# Nanobody design against a DUF4387 family protein

The target was a DUF4387 family protein from Micromonosporaceae, possibly a single domain of it, and the binder was a 123-residue nanobody. All structures and binding changes here were predicted by computation, not observed in experiments. Numbering runs sequentially along each chain and follows no antibody scheme.

Target sequence: MSDIRSDCSTFRTRNAGAFLVSADMVFNTEEAYLKWRDSGVVNAEAIAELLRVDPATVQVIDYPSANAIKVTMPRRTVAGGPDDTDLDSAAQFVPLLSLRLP

Starting nanobody: QVQLVESGGGLVQAGGSLRLSCAASGRTSSIFGTAWFRQAPGKEREFVAAVFRDGRTDYADSVKGRFTISRDNAKNTVFLQMNSLKPEDTAVYYCAALDLTRGGGSLILTAYWGQGTQVTVSS

The site on the target combined a strand (T10 to R14), an acidic loop (D83 to L87) and a largely hydrophobic helical face (A90, A91, V94, P95, L97), with R5, R52 and R76 nearby. Each candidate was made from the best design so far, the parent, and compared with it. All mutations were in the binder.

## G103D

Predicted affinity after G103D was essentially unchanged. The CDR3 glycine had no steady target contact, whereas aspartate formed a salt bridge with target R12. The cost of stripping water from both charges may have offset the attraction. The starting design remained the parent.

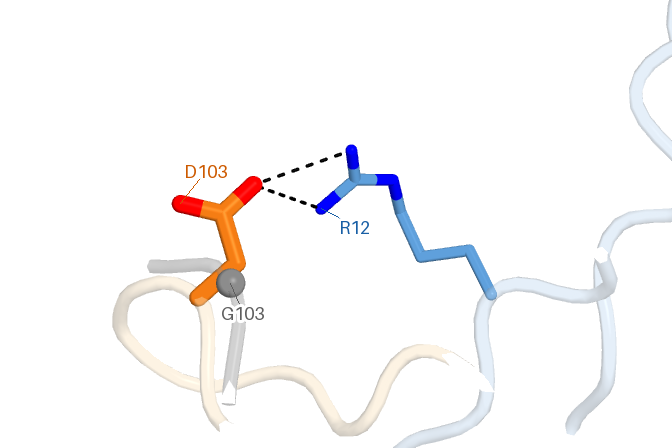
G103D beside target R12, with the old side chain in gray, the new one in orange and target residues in blue. Each close-up shows one of several predicted models, with close polar atoms joined by dashes; some don't hold up in repeat predictions, and the text doesn't count them.

## A111M

Swapping in A111M left a far weaker predicted binder, and it was discarded. The CDR3 alanine had rested against target L97, but with methionine the complex could not be modelled reliably. The longer side chain probably lacked room, despite its suitable hydrophobicity.

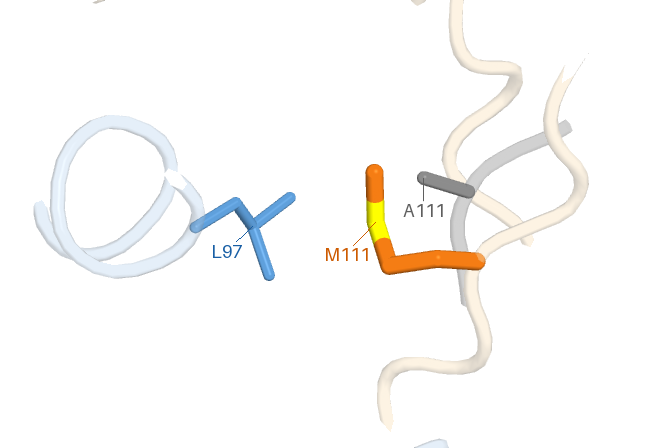
A111M beside target L97.

## F32L+A35M+F52I+A111W

Set against the parent, this variant was predicted to bind far more weakly and was dropped. Binder F32 had covered target L87, A90 and A91, and binder F52 had covered A91 and V94. Binder A35 had grazed target V94, while binder A111 met L97. No dependable binding mode emerged after both rings were removed and both alanines enlarged, and no single mutation could be blamed.

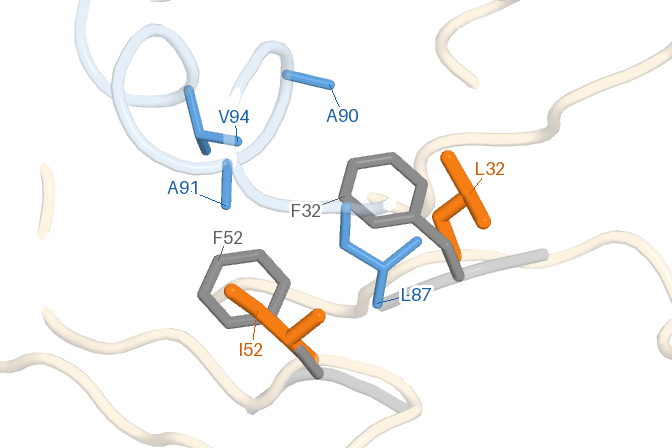
F32L and F52I near target L87, A90, A91 and V94, with the variant laid onto the parent's pose.

## L98D

Predicted affinity fell sharply after L98D, so the leucine stayed. This CDR3 residue had leaned on target V94, and the aspartate variant had no convincing docked position. Burying a charge against a hydrophobic helix was the likely penalty.

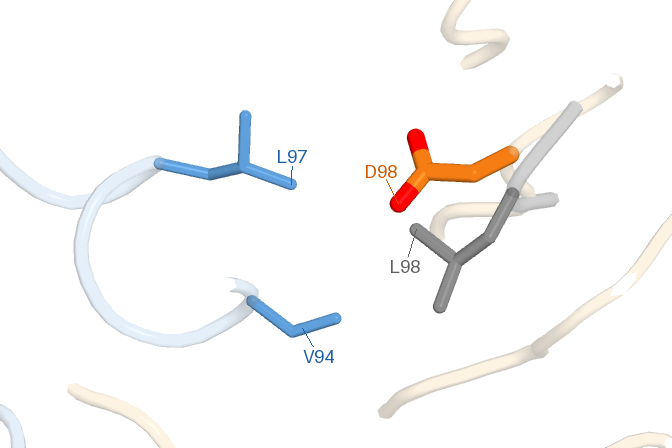
L98D near target V94 and L97, overlaid on the parent's pose.

## T110N

With T110N, the nanobody ended up a stronger predicted binder and became the new parent. The CDR3 threonine had only brushed target S9, while asparagine hydrogen-bonded to target R5, a natural partner for its amide oxygen.

Other contacts shifted too. Binder R45 no longer sat near the like charge of target R5 and instead lay against target R100, and binder S106 and I108 gained interactions with target R12. Binder W113 lost its packing with target R5, and binder L107 gave up a hydrogen bond to target T13 while keeping their backbone pairing. The gain may have reflected this rearrangement as well as the new bond.

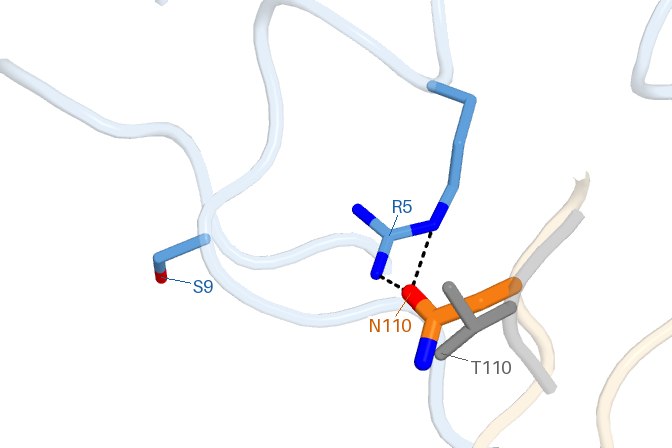
T110N with target R5 and S9.

## F32L

The F32L variant was a weaker predicted binder than its parent and was not kept. The CDR1 phenylalanine had spanned target L87 and A90, but leucine reached only L87. Although binder F52 picked up contact with target L87, the broad ring seemed to cover this surface better than a branched side chain.

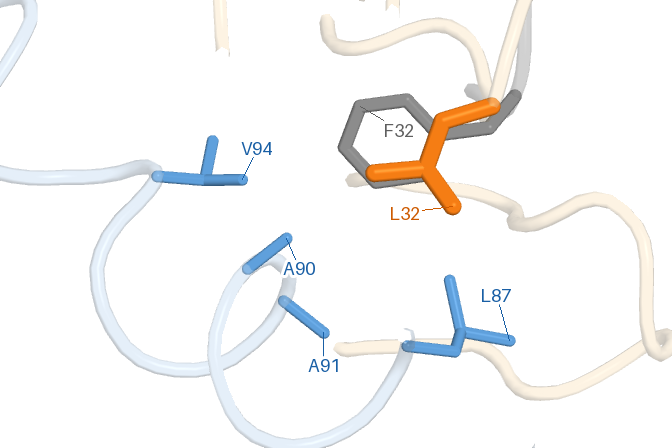
F32L with target L87, A90, A91 and V94.

## Y59E+L98E+S106D+L107N

Predicted affinity after these mutations was greatly reduced, and all were discarded. Binder Y59 and L107 had used their backbones to bond with target R52 and T13, respectively. Binder S106 had hydrogen-bonded to target R12, and binder L98 had touched target V94. The variant's placement was too uncertain to interpret. L98E echoed L98D by putting a charge near that valine, a plausible cause that was not isolated here.

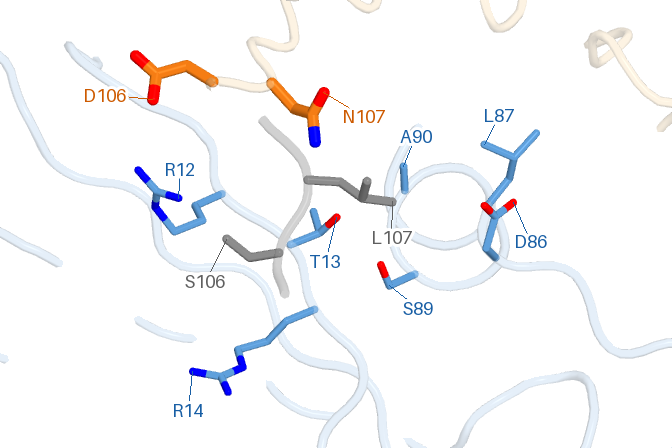
L107N and S106D near target R12 to R14, L87 and A90, overlaid on the parent's pose.

## F52N

Introducing F52N produced a much weaker predicted binder, and the parent stood. The CDR2 ring had lain across target A91 and V94, and without it no reliable complex was found. A small polar amide was presumably a poor cover for these nonpolar side chains.

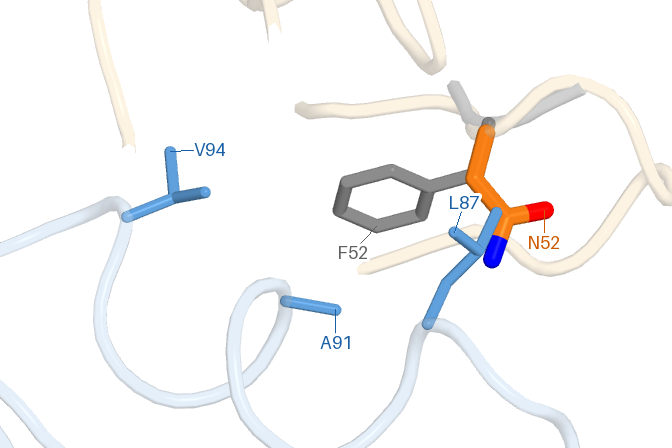
F52N with target L87, A91 and V94.

## R56K

Compared with the parent, the R56K variant was predicted to bind more strongly and was carried forward. Both residues at this CDR2 position formed a salt bridge with target D88, but lysine traded arginine's hydrogen bond to target T85 for one to the backbone of D83. Binder D54 gained packing with target T85, though it also neared the like charge of D88, and binder L107 reached target A90. Lysine's compact charged tip may have fitted the acidic loop better.

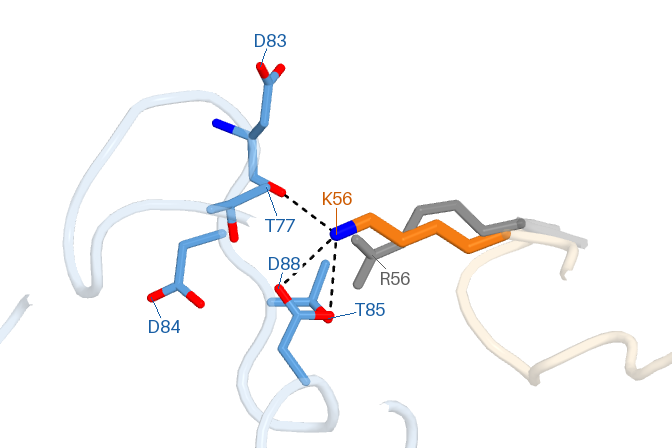
R56K with target T77, D83, D84, T85 and D88.

## F32Y+R102P+I108Q+L109G

Computed affinity dropped steeply with this combination, which was rejected. Binder F32 had covered target L87 and A90, binder R102 had formed a salt bridge with target D86, and binder I108 had rested on target R12. Binder L109 had paired its backbone with target F11 and nestled against F11 and L97. The variant could not be placed with confidence. Losing the charge and the leucine side chain could each have hurt, but the effects were inseparable.

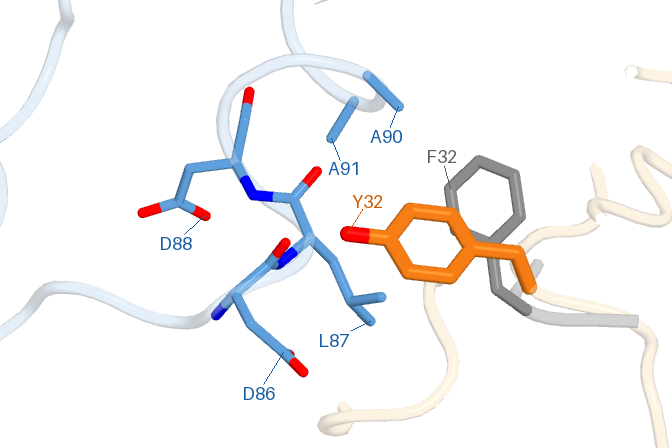
F32Y near target D86, L87, D88, A90 and A91, overlaid on the parent's pose.

## A111P

Swap in A111P, and predicted binding stayed about level with the parent, which was retained. Alanine by then only skimmed target L97, whereas proline pressed against both L97 and R5. Binder R45 and R102 lost packing with target R100 and D86, respectively, perhaps cancelling the benefit. Together with A111M, this suggested room for a compact side chain but not a long one.

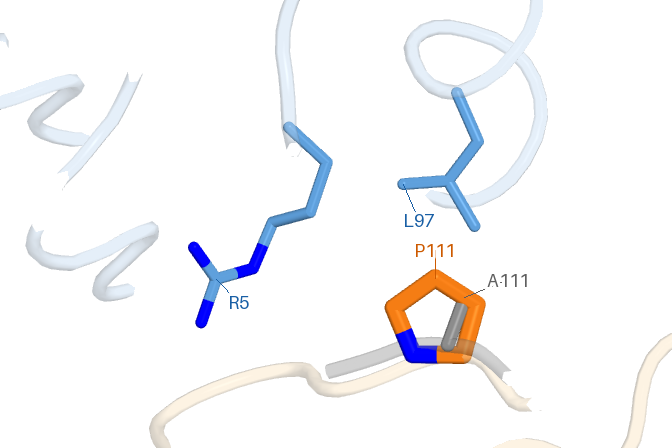
A111P with target R5 and L97.

## S106G

The S106G variant matched its parent in predicted binding and was not adopted. Serine had hydrogen-bonded to and lain against target R12, while glycine made only glancing contact with R12 to R14. The backbone of binder G104 gained a hydrogen bond to target R14, which may have compensated. The serine side chain appeared dispensable.

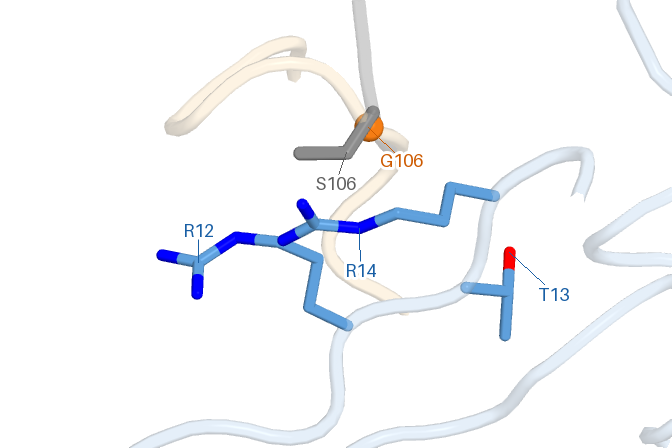
S106G with target R12, T13 and R14.

## F32Q+Y59M+S106R+L109I

Predicted affinity after this set was far lower, and the parent was kept. Binder Q32 hardly reached target L87 and lost phenylalanine's contact with A90, while binder R106 brought a positive charge close to target R12 and R14. Binder M59 preserved the backbone bond to target R52. Binder I109 stayed paired with target F11 but shifted its packing from L97 to T13 and A90, and binder N110 lost its bond to target R5. Poorer hydrophobic coverage and charge repulsion were plausible contributors, though neither was isolated.

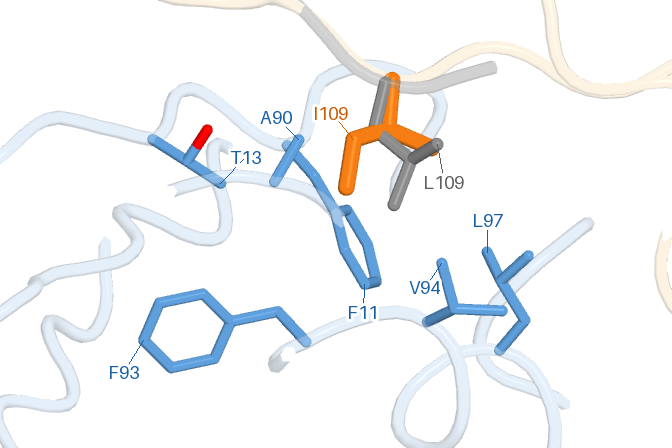
L109I with target F11, T13, A90, F93, V94 and L97.

## D54S

With D54S, the nanobody was expected to bind much as before, so the parent remained. The CDR2 aspartate had hydrogen-bonded to target T85 and touched T85 and L87, but it also sat near the negative charge of D88. Serine merely grazed target T85, and binder L100 and L107 gained contact with target L87. The lost bond and the relieved repulsion may have balanced.

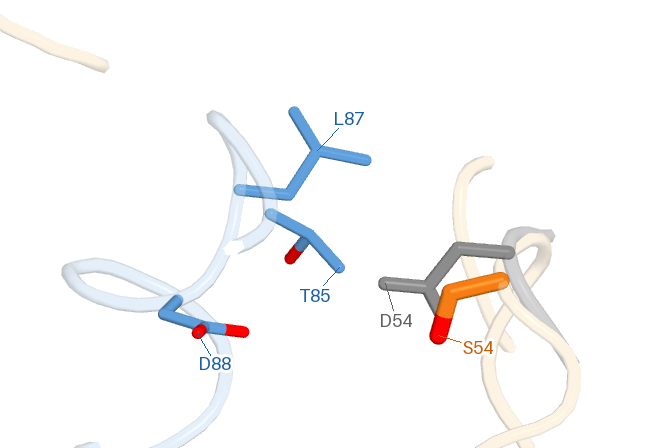
D54S with target T85, L87 and D88.

## D54S+L100V+G103D+S106G

Set against the parent, this variant was a stronger predicted binder and replaced it. Binder S54 again removed the charge near target D88. In CDR3, V100 touched target L87 where leucine had touched A90, D103 exchanged glycine's backbone bond to target R12 for a salt bridge, and G106 gave up serine's bond to that arginine. Binder L107 also gained contact with target L87.

D54S, G103D and S106G had each been about neutral alone, G103D on an earlier parent. L100V was never tested alone, so the gain could have come from it or from the combination.

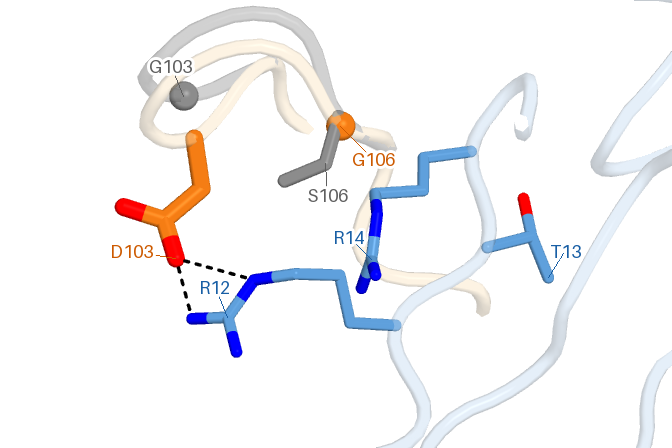
S106G and G103D with target R12, T13 and R14.

## D58E

Predicted affinity was reduced by D58E, and aspartate was retained. At this CDR2 position it had formed salt bridges with target R52 and R76, whereas glutamate made only marginal contact with R76. Binder K64 also came near the like charge of target R52. Since the charge was conserved, the extra methylene probably moved the carboxylate out of position.

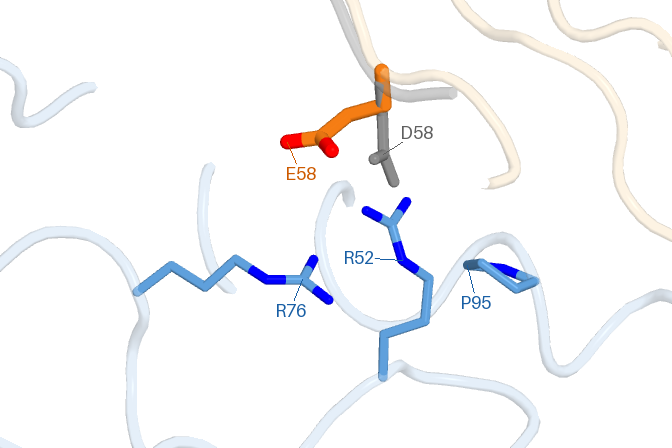
D58E with target R52, R76 and P95.

## S30G+K56R+G106S+L107V

These mutations together left a weaker predicted binder and were dropped. Binder position 30 had no steady target contact either way. The restored binder R56 only brushed target V78 and A79, losing lysine's interactions with D83, T85 and D88, while binder S106 regained its bond to target R12. Binder V107 stayed paired with target T13 but no longer reached A90. The result agreed with the earlier preference for lysine, although the shorter valine could also have contributed.

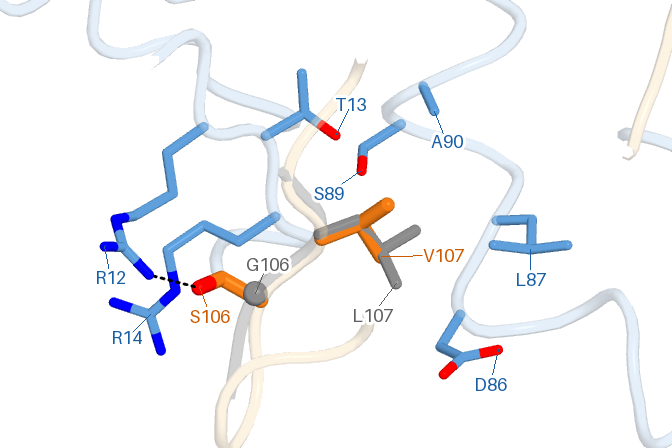
L107V and G106S with target R12 to R14, D86, L87, S89 and A90.

## D103E

The D103E variant was about equivalent to its parent in predicted binding, and aspartate stayed. The salt bridge to target R12 gave way to a hydrogen bond from the binder's backbone. As with G103D alone, the ion pair seemed to add little by itself.

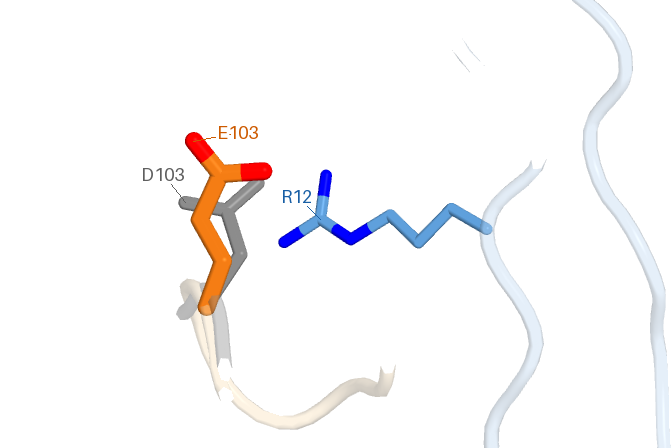
D103E beside target R12.

## The resulting design

The best design carried D54S+R56K+L100V+G103D+S106G+N110's founding mutation, T110N. It had a confidently modelled interface and was predicted to bind far more strongly than the starting nanobody.

Final nanobody: QVQLVESGGGLVQAGGSLRLSCAASGRTSSIFGTAWFRQAPGKEREFVAAVFRSGKTDYADSVKGRFTISRDNAKNTVFLQMNSLKPEDTAVYYCAALDVTRDGGGLILNAYWGQGTQVTVSS

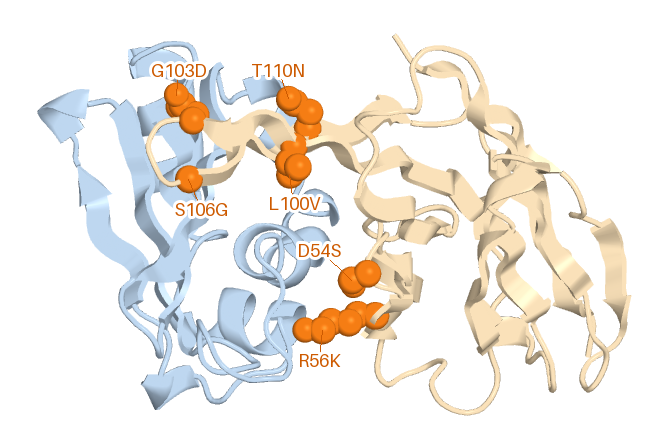
The whole final complex, with the target in pale blue, the binder in pale orange and side chains that differ from the start as orange spheres.

## What the target wanted from a binder

The predictions favored hydrophobic coverage of target L87 and the adjoining helix. Phenylalanine at binder positions 32 and 52 and leucine at 98 outperformed every single substitution tried there. Framework residues F37, F47 and W113 extended this coverage over target V94 to S98, but were never varied. Along the target strand, binder L107 and L109 paired their backbones with T13 and F11 while their side chains reached the hydrophobic face, though neither was tested alone.

At the polar positions, the predictions favored a specific shape as well as the matching chemistry: lysine at binder 56 for the acidic loop and target D88, aspartate at binder 58 for target R52 and R76, and asparagine at binder 110 for target R5. Binder positions 54, 103 and 106 were more tolerant, and their changes helped only in a combination that included L100V.

The predictions argued against polar or charged side chains at binder 52 and 98, losing the ring at 32, lengthening the acid at 58, and anything long at 111. With less certainty, they also disfavored adding positive charge beside target R12 and R14.